# Shaping a minibinder against a BrnT family toxin

Our target is a bacterial toxin of the BrnT family: MKIAGFDWDAGNWPKCAKHGVSKNEIEHALLHDPLIAPDPAHSGHEDRYIVIGRNRQGRPMFIGVTFRVVDGQRLIRPITARYMHAKEVKRYETQRSQTENR

We start from this 89-residue minibinder: SEYRLKQFEAIIEQLENLQEKLKEYTKRKGLDYKDFAKKFFGPGGVHFSASELVDFEKLKEKKSDEVVEIVKEEEKKLMEKLEELEKEQ

Modelled complex:
């Protein structure tokens, strides 16, 4: 099913964002070289994914997402978003460093 | 942009296929899928980017055991390279 954009409403915004995280940062991080994995610990009635990405300034972000279906298309629905600690970043940077350091 | 949304979509489709193969694998091995998947996809586990996706069509045709081994082997190669770099610190 096609993914057509983002799903924002009072149920997830600004609630999903930790201190200082903006909607624009979330959208940028999700669409610019994201690392994505399923989040089975938090997947119940809806599938959840974690996304590791960077804002325009290169700051690493941890974003939890799910999907909503609207008019036969999926929309990305951010449900948690925060900046990442340095130790956490190290665990994920290998895939991105491998592709960018060439 | 629509191009970047298609890249995100492609990654999700790959992950959906992988999850189905892992469910088949765990069922045959008598493992609990959620416990297995938490370790498989957790920190230090398997994460996907558009530039590192296994061919989506080839993944669909492969058996679940093969898919698990392919993905583990790719992750192992990456982790081995990181360990080599860390020794030089």
């Amino acid at each position: 099913m096609k993914i057509a954009g983002f799903d924002w409403d009072a149920g997830n915004w600004p609630k999903c964002a930790k201190h200082g995280v903006s909607k624009n940062e979330i959208e940028h991080a999700l669409l610019h070289d994201p690392l994505i994995a399923p989040d089975p610990a938090h997947s119940g009635h809806e599938d959840r994914y974690i996304v590791i990405g960077r804002n325009r300034q290169g700051r690493p972000m941890f974003i939890g997402v799910t999907f909503r279906v609207v008019d036969g298309q999926r929309l990305i629905r951010p449900i948690t978003a925060r900046y990442m600690h340095a130790k956490e970043v190290k665990r994920y940077e290998t895939q991105r460093s491998q592709t960018e350091n060439r | 942009s629509e191009y970047r949304l298609k890249q995100f979509e492609a990654i999700i489709e790959q992950l959906e296929n992988l999850q189905e193969k892992l469910k088949e694998y765990t069922k045959r091995k008598g493992l609990d899928y959620k416990d297995f998947a938490k370790k498989f996809f957790g920190p230090g586990g398997v994460h996907f980017s558009a530039s590192e996706l296994v061919d989506f069509e080839k993944l669909k045709e492969k058996k679940s055991d093969e898919v698990v081994e392919i993905v583990k082997e790719e992750e192992k190669k990456l982790m081995e390279k990181l360990e080599e770099l860390e020794k030089e610190q």

The site centres on the target's strands. The binder's first helix lies across them, setting Phe8, Ile11, Ile12 and Leu15 against a largely hydrophobic surface that includes target Ile36, Tyr49 and Phe67. Its second helix meets the target loop around Pro40, the following loop runs beside target Ile36, and its fourth helix reaches the target's C-terminal tail.

Every structure and outcome here is computed, with each verdict coming from a model's assessment of the interface and none from an experiment. Each mutant is built on the best design so far, the working design, and compared with it.

## The target's tail and strand edge

We begin with Glu52Lys, Glu61Lys and Glu75Gln together. Binder Glu52 grazes target Arg96, Glu61 has no regular partner, and Glu75 hydrogen bonds to target Gln95. Predicted binding is greatly improved, and all three changes enter the working design.

None of the new side chains keeps hold of the target in this model. Elsewhere, binder Phe41 meets target Pro40, Leu82 meets target Arg91, and the Gly44 backbone bonds to target Tyr92, while Pro43 leaves that tyrosine. Removing three negative charges and adding two positive ones may alter how the binder settles, but we cannot credit any single change.

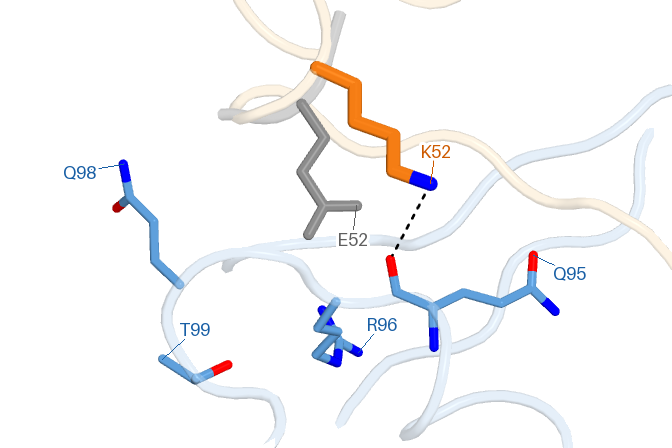
Glu52Lys near target Gln95, Arg96, Gln98 and Thr99, with the old side chain gray, the new one orange and target residues blue. Throughout, dashed lines are the polar contacts of just the one model drawn; a bond that most other predictions lack is treated as absent in the text.

Now take Ala50Ile, at a binder loop position with no lasting target contact. This mutant scores below the working design. The isoleucine only brushes target Asp33; binder His47 gains a hydrogen bond to target Gln95, and Gly44 loses its bond to target Tyr92. A branched side chain may disturb the loop while burying too little surface to compensate.

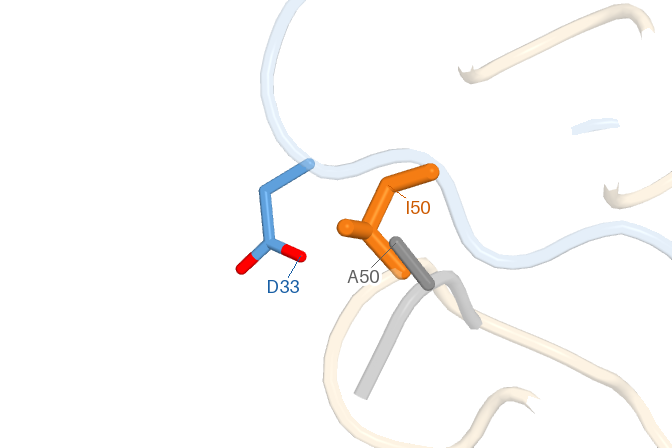
Ala50Ile beside target Asp33.

In the same loop comes Phe48Trp. The phenylalanine pairs with target Ile36 through a hydrogen bond between their backbones. Predicted binding is reduced. Tryptophan keeps that bond, which needs no particular side chain, and the contacts offer no explanation for the loss.

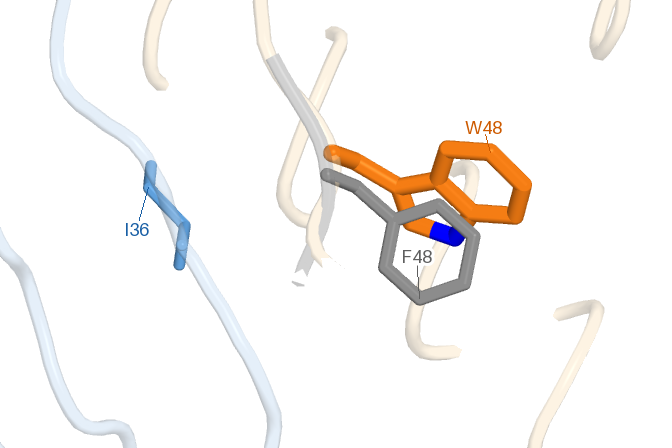
Phe48Trp next to target Ile36.

Leu78Tyr changes a residue in the binder's fourth helix that now rests against target Gln95. The result is a predicted loss. Tyrosine finds no stable partner, and the links from binder Leu82 to target Arg91 and from Gly44 to target Tyr92 disappear. Perhaps the larger, stiffer ring fits poorly where leucine meets the tail.

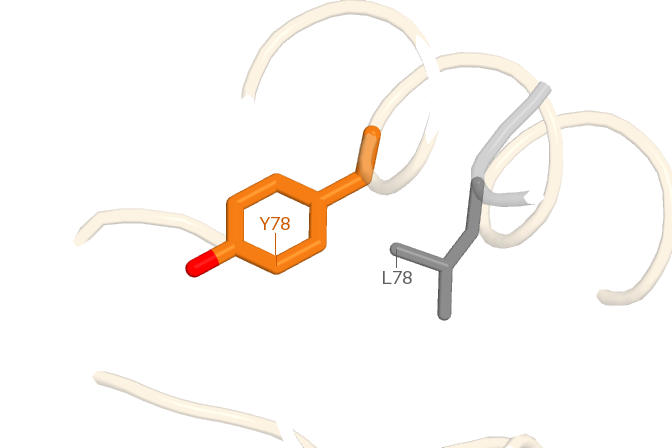
Leu78Tyr, with the old binder superimposed on the new pose.

## The first helix and the neighbouring loop

Consider Glu9Phe, Asn17Lys and Glu24Lys. Binder Glu9 lies against target Lys2 and Ile3 and hydrogen bonds to the Ile3 backbone, while the other two have no consistent target contact. The mutant scores far below the working design.

The pose shifts, with Phe9 lying against target Phe67, Arg74, Leu75 and Ile76 and neither lysine engaged. Binder Leu5 loses target Leu31, and Ile12 loses target Ile3. Giving up the polar attachment to the target's N-terminus is a plausible cause, though the three changes are not separated.

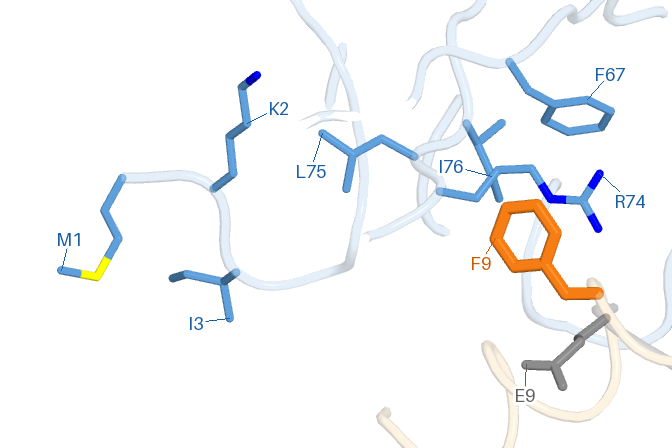
Glu9Phe among target Lys2, Ile3, Phe67, Arg74, Leu75 and Ile76.

Next we combine Ser1Asp, Gln19Val and Phe48Trp. Binder Ser1 skims target Leu31, Gln19 touches target Pro38 and hydrogen bonds to target Tyr49, and Phe48 makes its backbone bond. We get a large predicted loss.

Positions 1 and 48 keep their contacts. Valine still reaches target Pro38, but its side chain cannot hydrogen bond to Tyr49, and several contacts near the target's tail also go. The missing bond may matter, although Phe48Trp already carries a cost in this background.

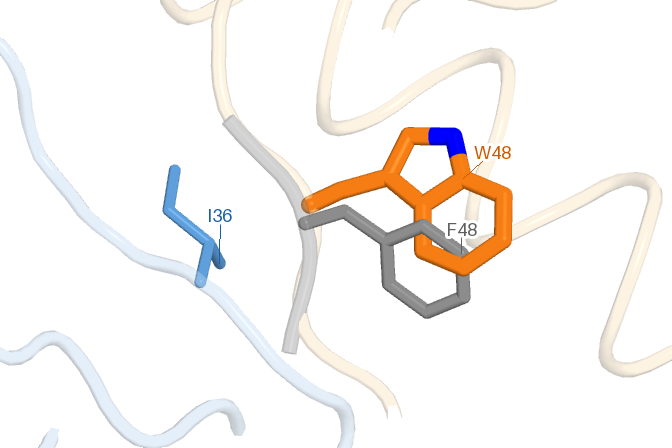
The Phe48Trp change in this combination, with target Ile36.

What about Gln19Arg alone, replacing the glutamine that touches both target Pro38 and Tyr49? Predicted binding is sharply reduced. Arginine keeps a hydrogen bond to Tyr49 and adds a salt bridge to target Asp47, but it leaves Pro38, and binder Lys34 loses its bond to the target Ser43 backbone. Glutamine may suit this spot because it packs and hydrogen bonds at once, whereas valine and arginine each preserve only one of those roles.

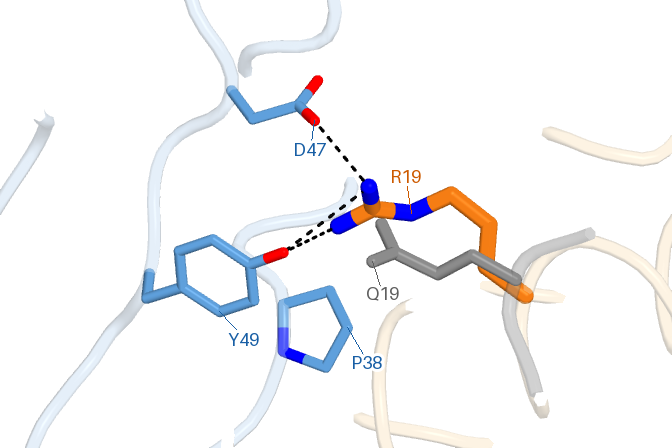
Gln19Arg with target Pro38, Asp47 and Tyr49.

Here are Leu5Lys, Lys39Glu and Phe48Trp together. Binder Leu5 sits against target Gly5 and Leu31, Lys39 has no settled partner, and Phe48 bonds to target Ile36. The predicted loss is large. The model cannot place this binder reliably, so we have no new contacts to interpret. A charge beside hydrophobic target Leu31 could be unfavorable, but the other changes may contribute.

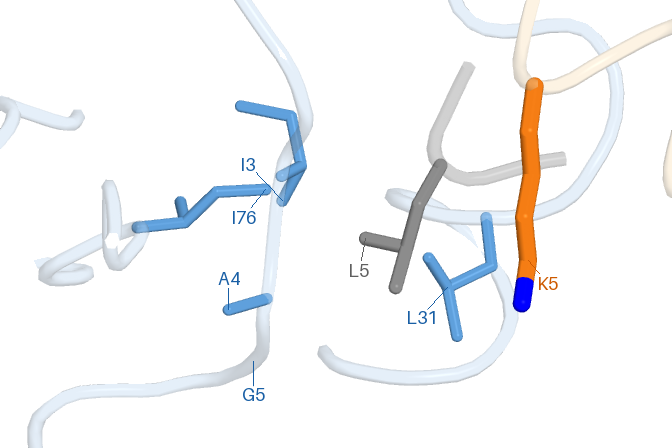
Leu5Lys with target Ile3, Ala4, Gly5, Leu31 and Ile76.

Glu9Asp keeps the charge and removes one methylene from the side chain that contacts target Lys2 and Ile3. This mutant falls far below the working design. Aspartate still touches Ile3 and bonds to its backbone, but the Lys2 contact goes and the pose shifts. The likely lesson concerns reach: a shorter side chain may hold the same bond only if the binder moves.

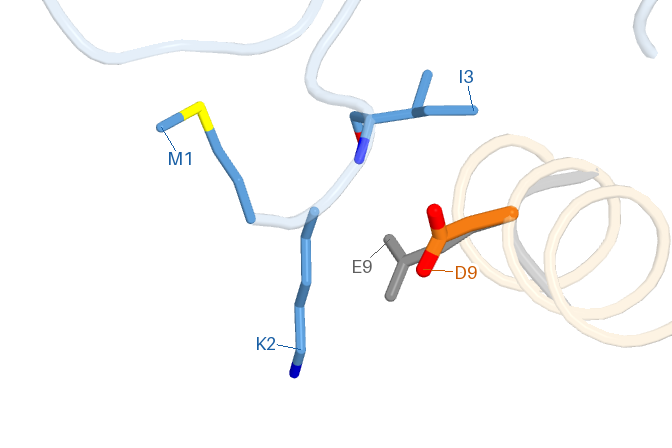
Glu9Asp beside target Met1, Lys2 and Ile3.

With His47Asp we return to the binder loop. The histidine nestles among target Leu35, Ile36, Ala37 and Tyr92, with a backbone hydrogen bond to target Gln95. Predicted binding is greatly reduced. Aspartate retains only Leu35, the pose shifts, and binder Leu15 loses target Ala37. The ring seems to bridge the target's strand and its C-terminal helix, a mostly nonpolar setting that would poorly suit a small carboxylate.

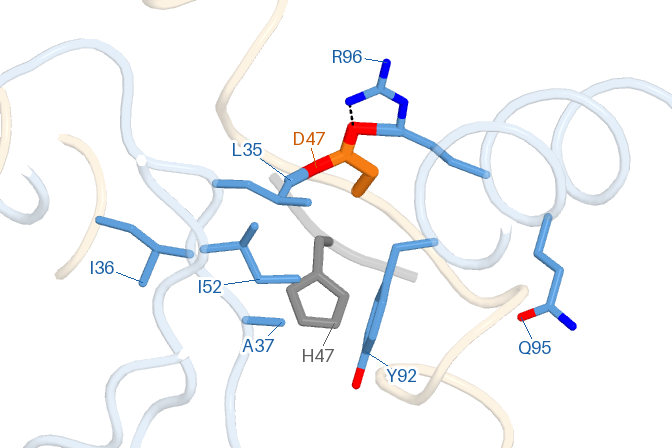
His47Asp among target Leu35, Ile36, Ala37, Tyr92 and Gln95.

Now Leu5Lys and Glu9Phe come with Lys38Ile. Binder Leu5 touches target Gly5 and Leu31, Glu9 holds target Lys2 and Ile3, and Lys38 lies on target Pro40 and Ala41. The combination brings a large predicted loss.

Lys5 bonds to the target Ala4 backbone but leaves Leu31, Phe9 turns to target Phe67, Arg74 and Ile76, and Ile38 keeps the old partners. As in the earlier Phe9 mutant, binder positions 9 and 12 both lose target Ile3. That suggests a shared problem without isolating it.

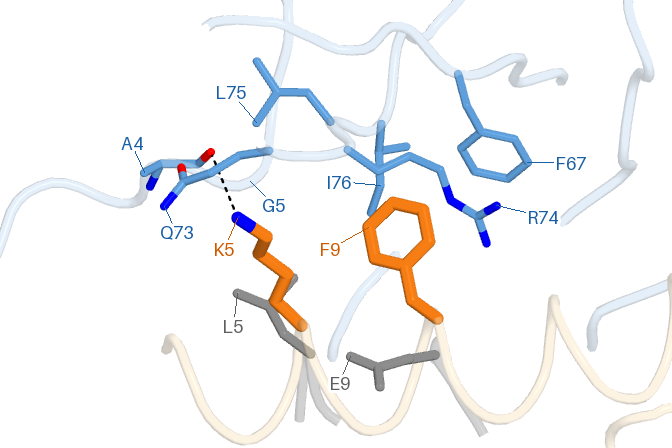
Leu5Lys and Glu9Phe with target Ala4, Gly5, Phe67, Arg74 and Ile76.

## The fourth helix and the rim of the site

Asp65Pro sits near the start of the binder's fourth helix, where the aspartate makes no sustained contact with the target. Predicted binding is improved, and the proline joins the working design.

Proline does not engage the target either. Elsewhere, binder Lys34 trades target Ser43 for Ala41, Phe41 trades target Pro40 for target Ala37, and Pro43 gains target Arg91. Proline often suits the first turn of a helix and may steady the fold, though the contacts do not establish this. Notice that binder Gly44 loses its bond to target Tyr92 here too, so that bond appears dispensable.

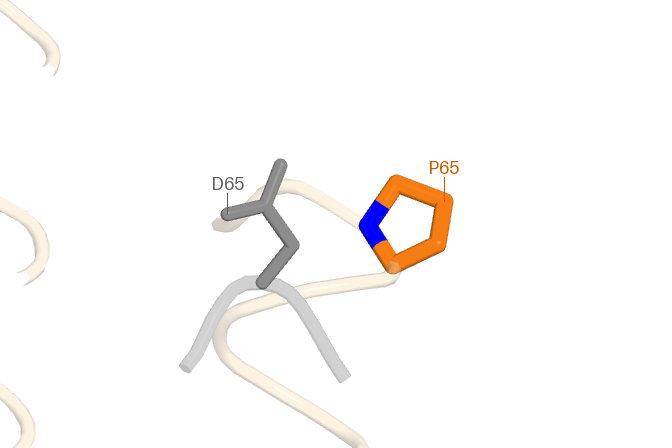
Asp65Pro, with the old binder overlaid on the new pose.

Pro43Val replaces a binder loop residue resting on target Arg91 and Tyr92. Predicted binding is essentially unchanged, so we keep proline. Valine touches the same pair, while binder Lys34 slips off target Ala41. A compact nonpolar side chain may be all this spot needs.

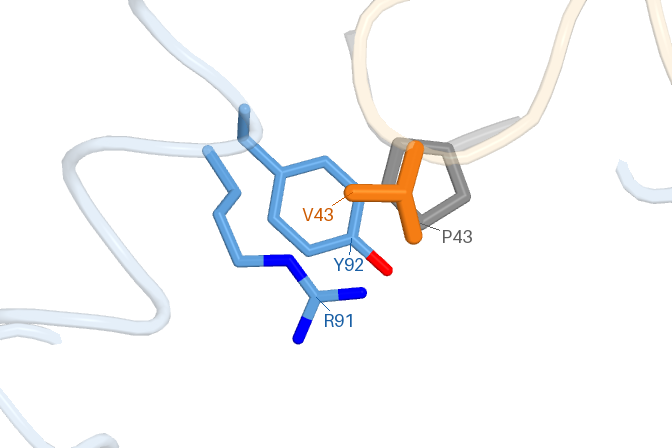
Pro43Val against target Arg91 and Tyr92.

Arg4Ala trims a binder side chain that lies along target Leu31 and His32. The mutant scores about level with the working design and is not carried forward. Alanine keeps Leu31 and gives up His32, while binder Phe8 picks up target Pro34. Arginine's length and charge apparently add little here.

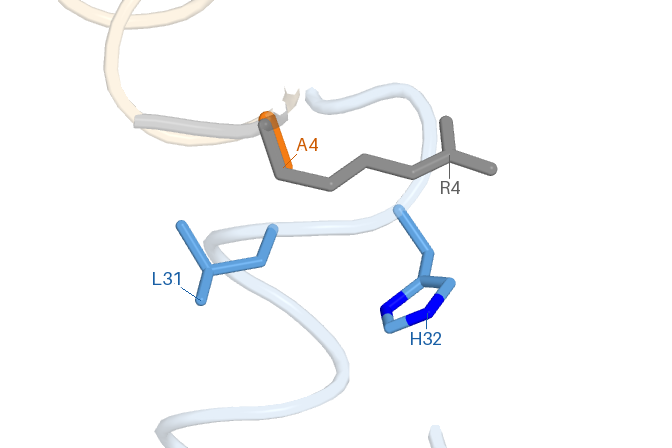
Arg4Ala near target Leu31 and His32.

Then comes Glu16Trp, where the binder's glutamate forms a salt bridge with target Arg74. There is no clear predicted gain or loss, and glutamate stays. Tryptophan makes only glancing contact with target Asp47 and Tyr49, and binder Phe8 and Ile12 both lose target Ile3. The salt bridge seems optional, perhaps because water competes for such charges. We also learn that losing the contact between Ile12 and target Ile3 is unlikely by itself to explain the Phe9 mutants.

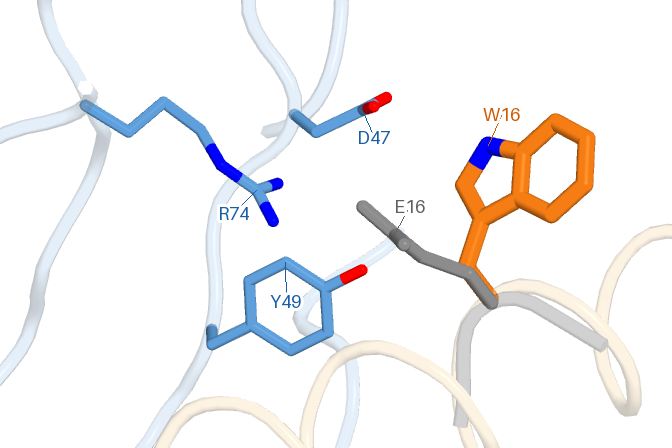
Glu16Trp with target Asp47, Tyr49 and Arg74.

On the binder's second helix, Lys34Trp replaces a residue touching target Ala41. Predicted binding stays much the same, and the working design keeps lysine. Tryptophan leans on neighbouring target Pro40 instead, probably exchanging one modest edge contact for another.

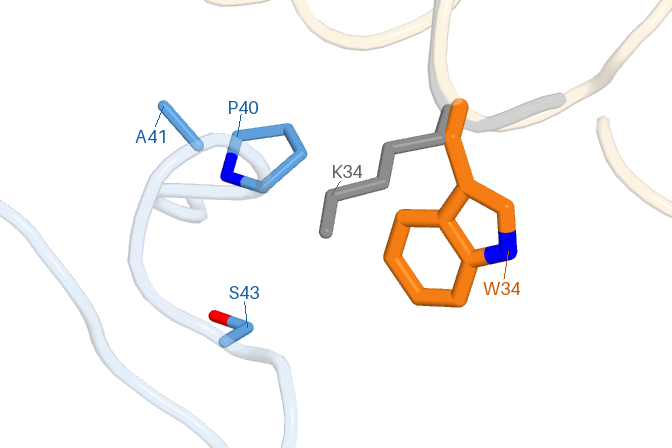
Lys34Trp by target Pro40, Ala41 and Ser43.

## The hydrophobic face and the strand beside it

Take Ile12Tyr, Val54Ser and Asp55His together. Binder Ile12 fits against target Ile3, Tyr49 and Phe67, Val54 has no persistent target contact, and Asp55 just reaches target Gln95. This mutant scores below the working design.

Tyrosine keeps the old partners and adds target Arg74. Ser54 grazes target Gln95, while His55 touches target Thr94 and Gln95 and bonds to the latter's backbone. Meanwhile, binder Glu16 swaps its salt bridge for a hydrogen bond to target Tyr49 and ends up near negatively charged target Asp47. Crowding and charge repulsion may outweigh the added contacts, but no one change can take the blame.

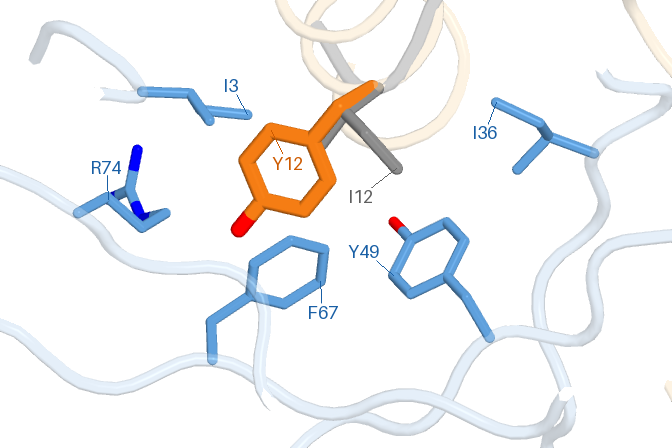
Ile12Tyr among target Ile3, Ile36, Tyr49, Phe67 and Arg74.

We revisit Phe48Trp with Pro65 in place, the phenylalanine still pairing with the backbone of target Ile36. Predicted binding is about unchanged, and phenylalanine remains. The backbone bond persists, and binder Phe8 gains target Pro34. The same change gives a predicted loss before Pro65 is added, so its effect seems to depend on background, for reasons the contacts leave unclear.

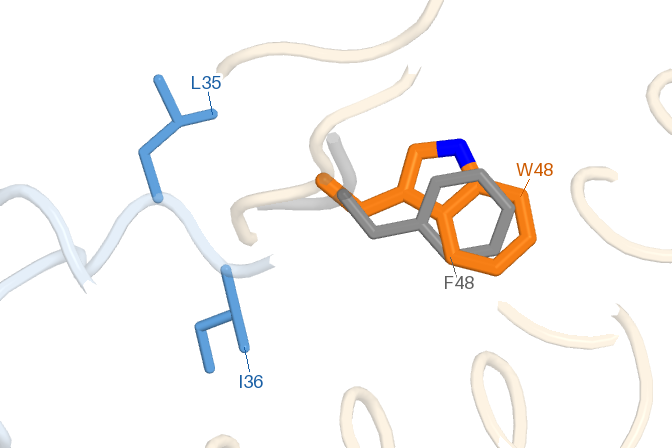
Phe48Trp alongside target Leu35 and Ile36.

## The whole interface

The best design carries Glu52Lys, Glu61Lys, Asp65Pro and Glu75Gln: SEYRLKQFEAIIEQLENLQEKLKEYTKRKGLDYKDFAKKFFGPGGVHFSASKLVDFEKLKKKKSPEVVEIVKEEQKKLMEKLEELEKEQ

Its predicted binding is greatly improved over the start, and its interface is modelled with confidence. In this structure, binder Lys52 forms a salt bridge with target Glu93 and lies against target Arg96, which offers one possible reason to favor a positive charge there. Binder Gly44 pairs with the backbone of target Arg91, Ser49 touches target Leu35, and Ser51 hydrogen bonds to target Asp33.

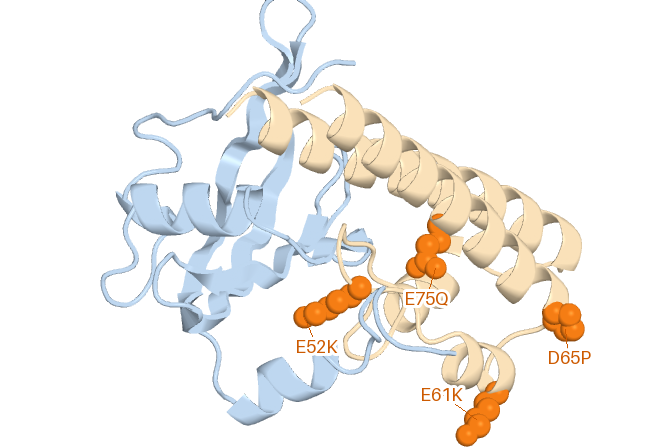
The whole final complex, with the target pale blue, the binder pale orange and the side chains that differ from the start as orange spheres.

So what does this target want? The predictions favor a helix presenting hydrophobic side chains at binder positions 5, 8, 11, 12 and 15. That advice rests largely on the structures, since Phe8, Ile11 and Leu15 are never changed, and Leu5 and Ile12 change only in combinations. Single changes make a stronger case for glutamate at 9 to reach target Lys2 and Ile3, glutamine at 19 to engage both target Pro38 and Tyr49, and histidine at 47 to span the target's strand and Tyr92. Position 48 supplies a backbone bond to target Ile36 and gains nothing from tryptophan.

Around that core, the predictions favor proline at 65 and the less acidic combination of Lys52, Lys61 and Gln75, and they tolerate the replacements tried at binder positions 4, 16, 34 and 43. They argue against aspartate at 9 or 47, arginine at 19, isoleucine at 50 and tyrosine at 78, and, less certainly, against lysine at 5, phenylalanine at 9 and tyrosine at 12. Overall, they favor preserving the fit of the central side chains while adjusting the charge and scaffold around them.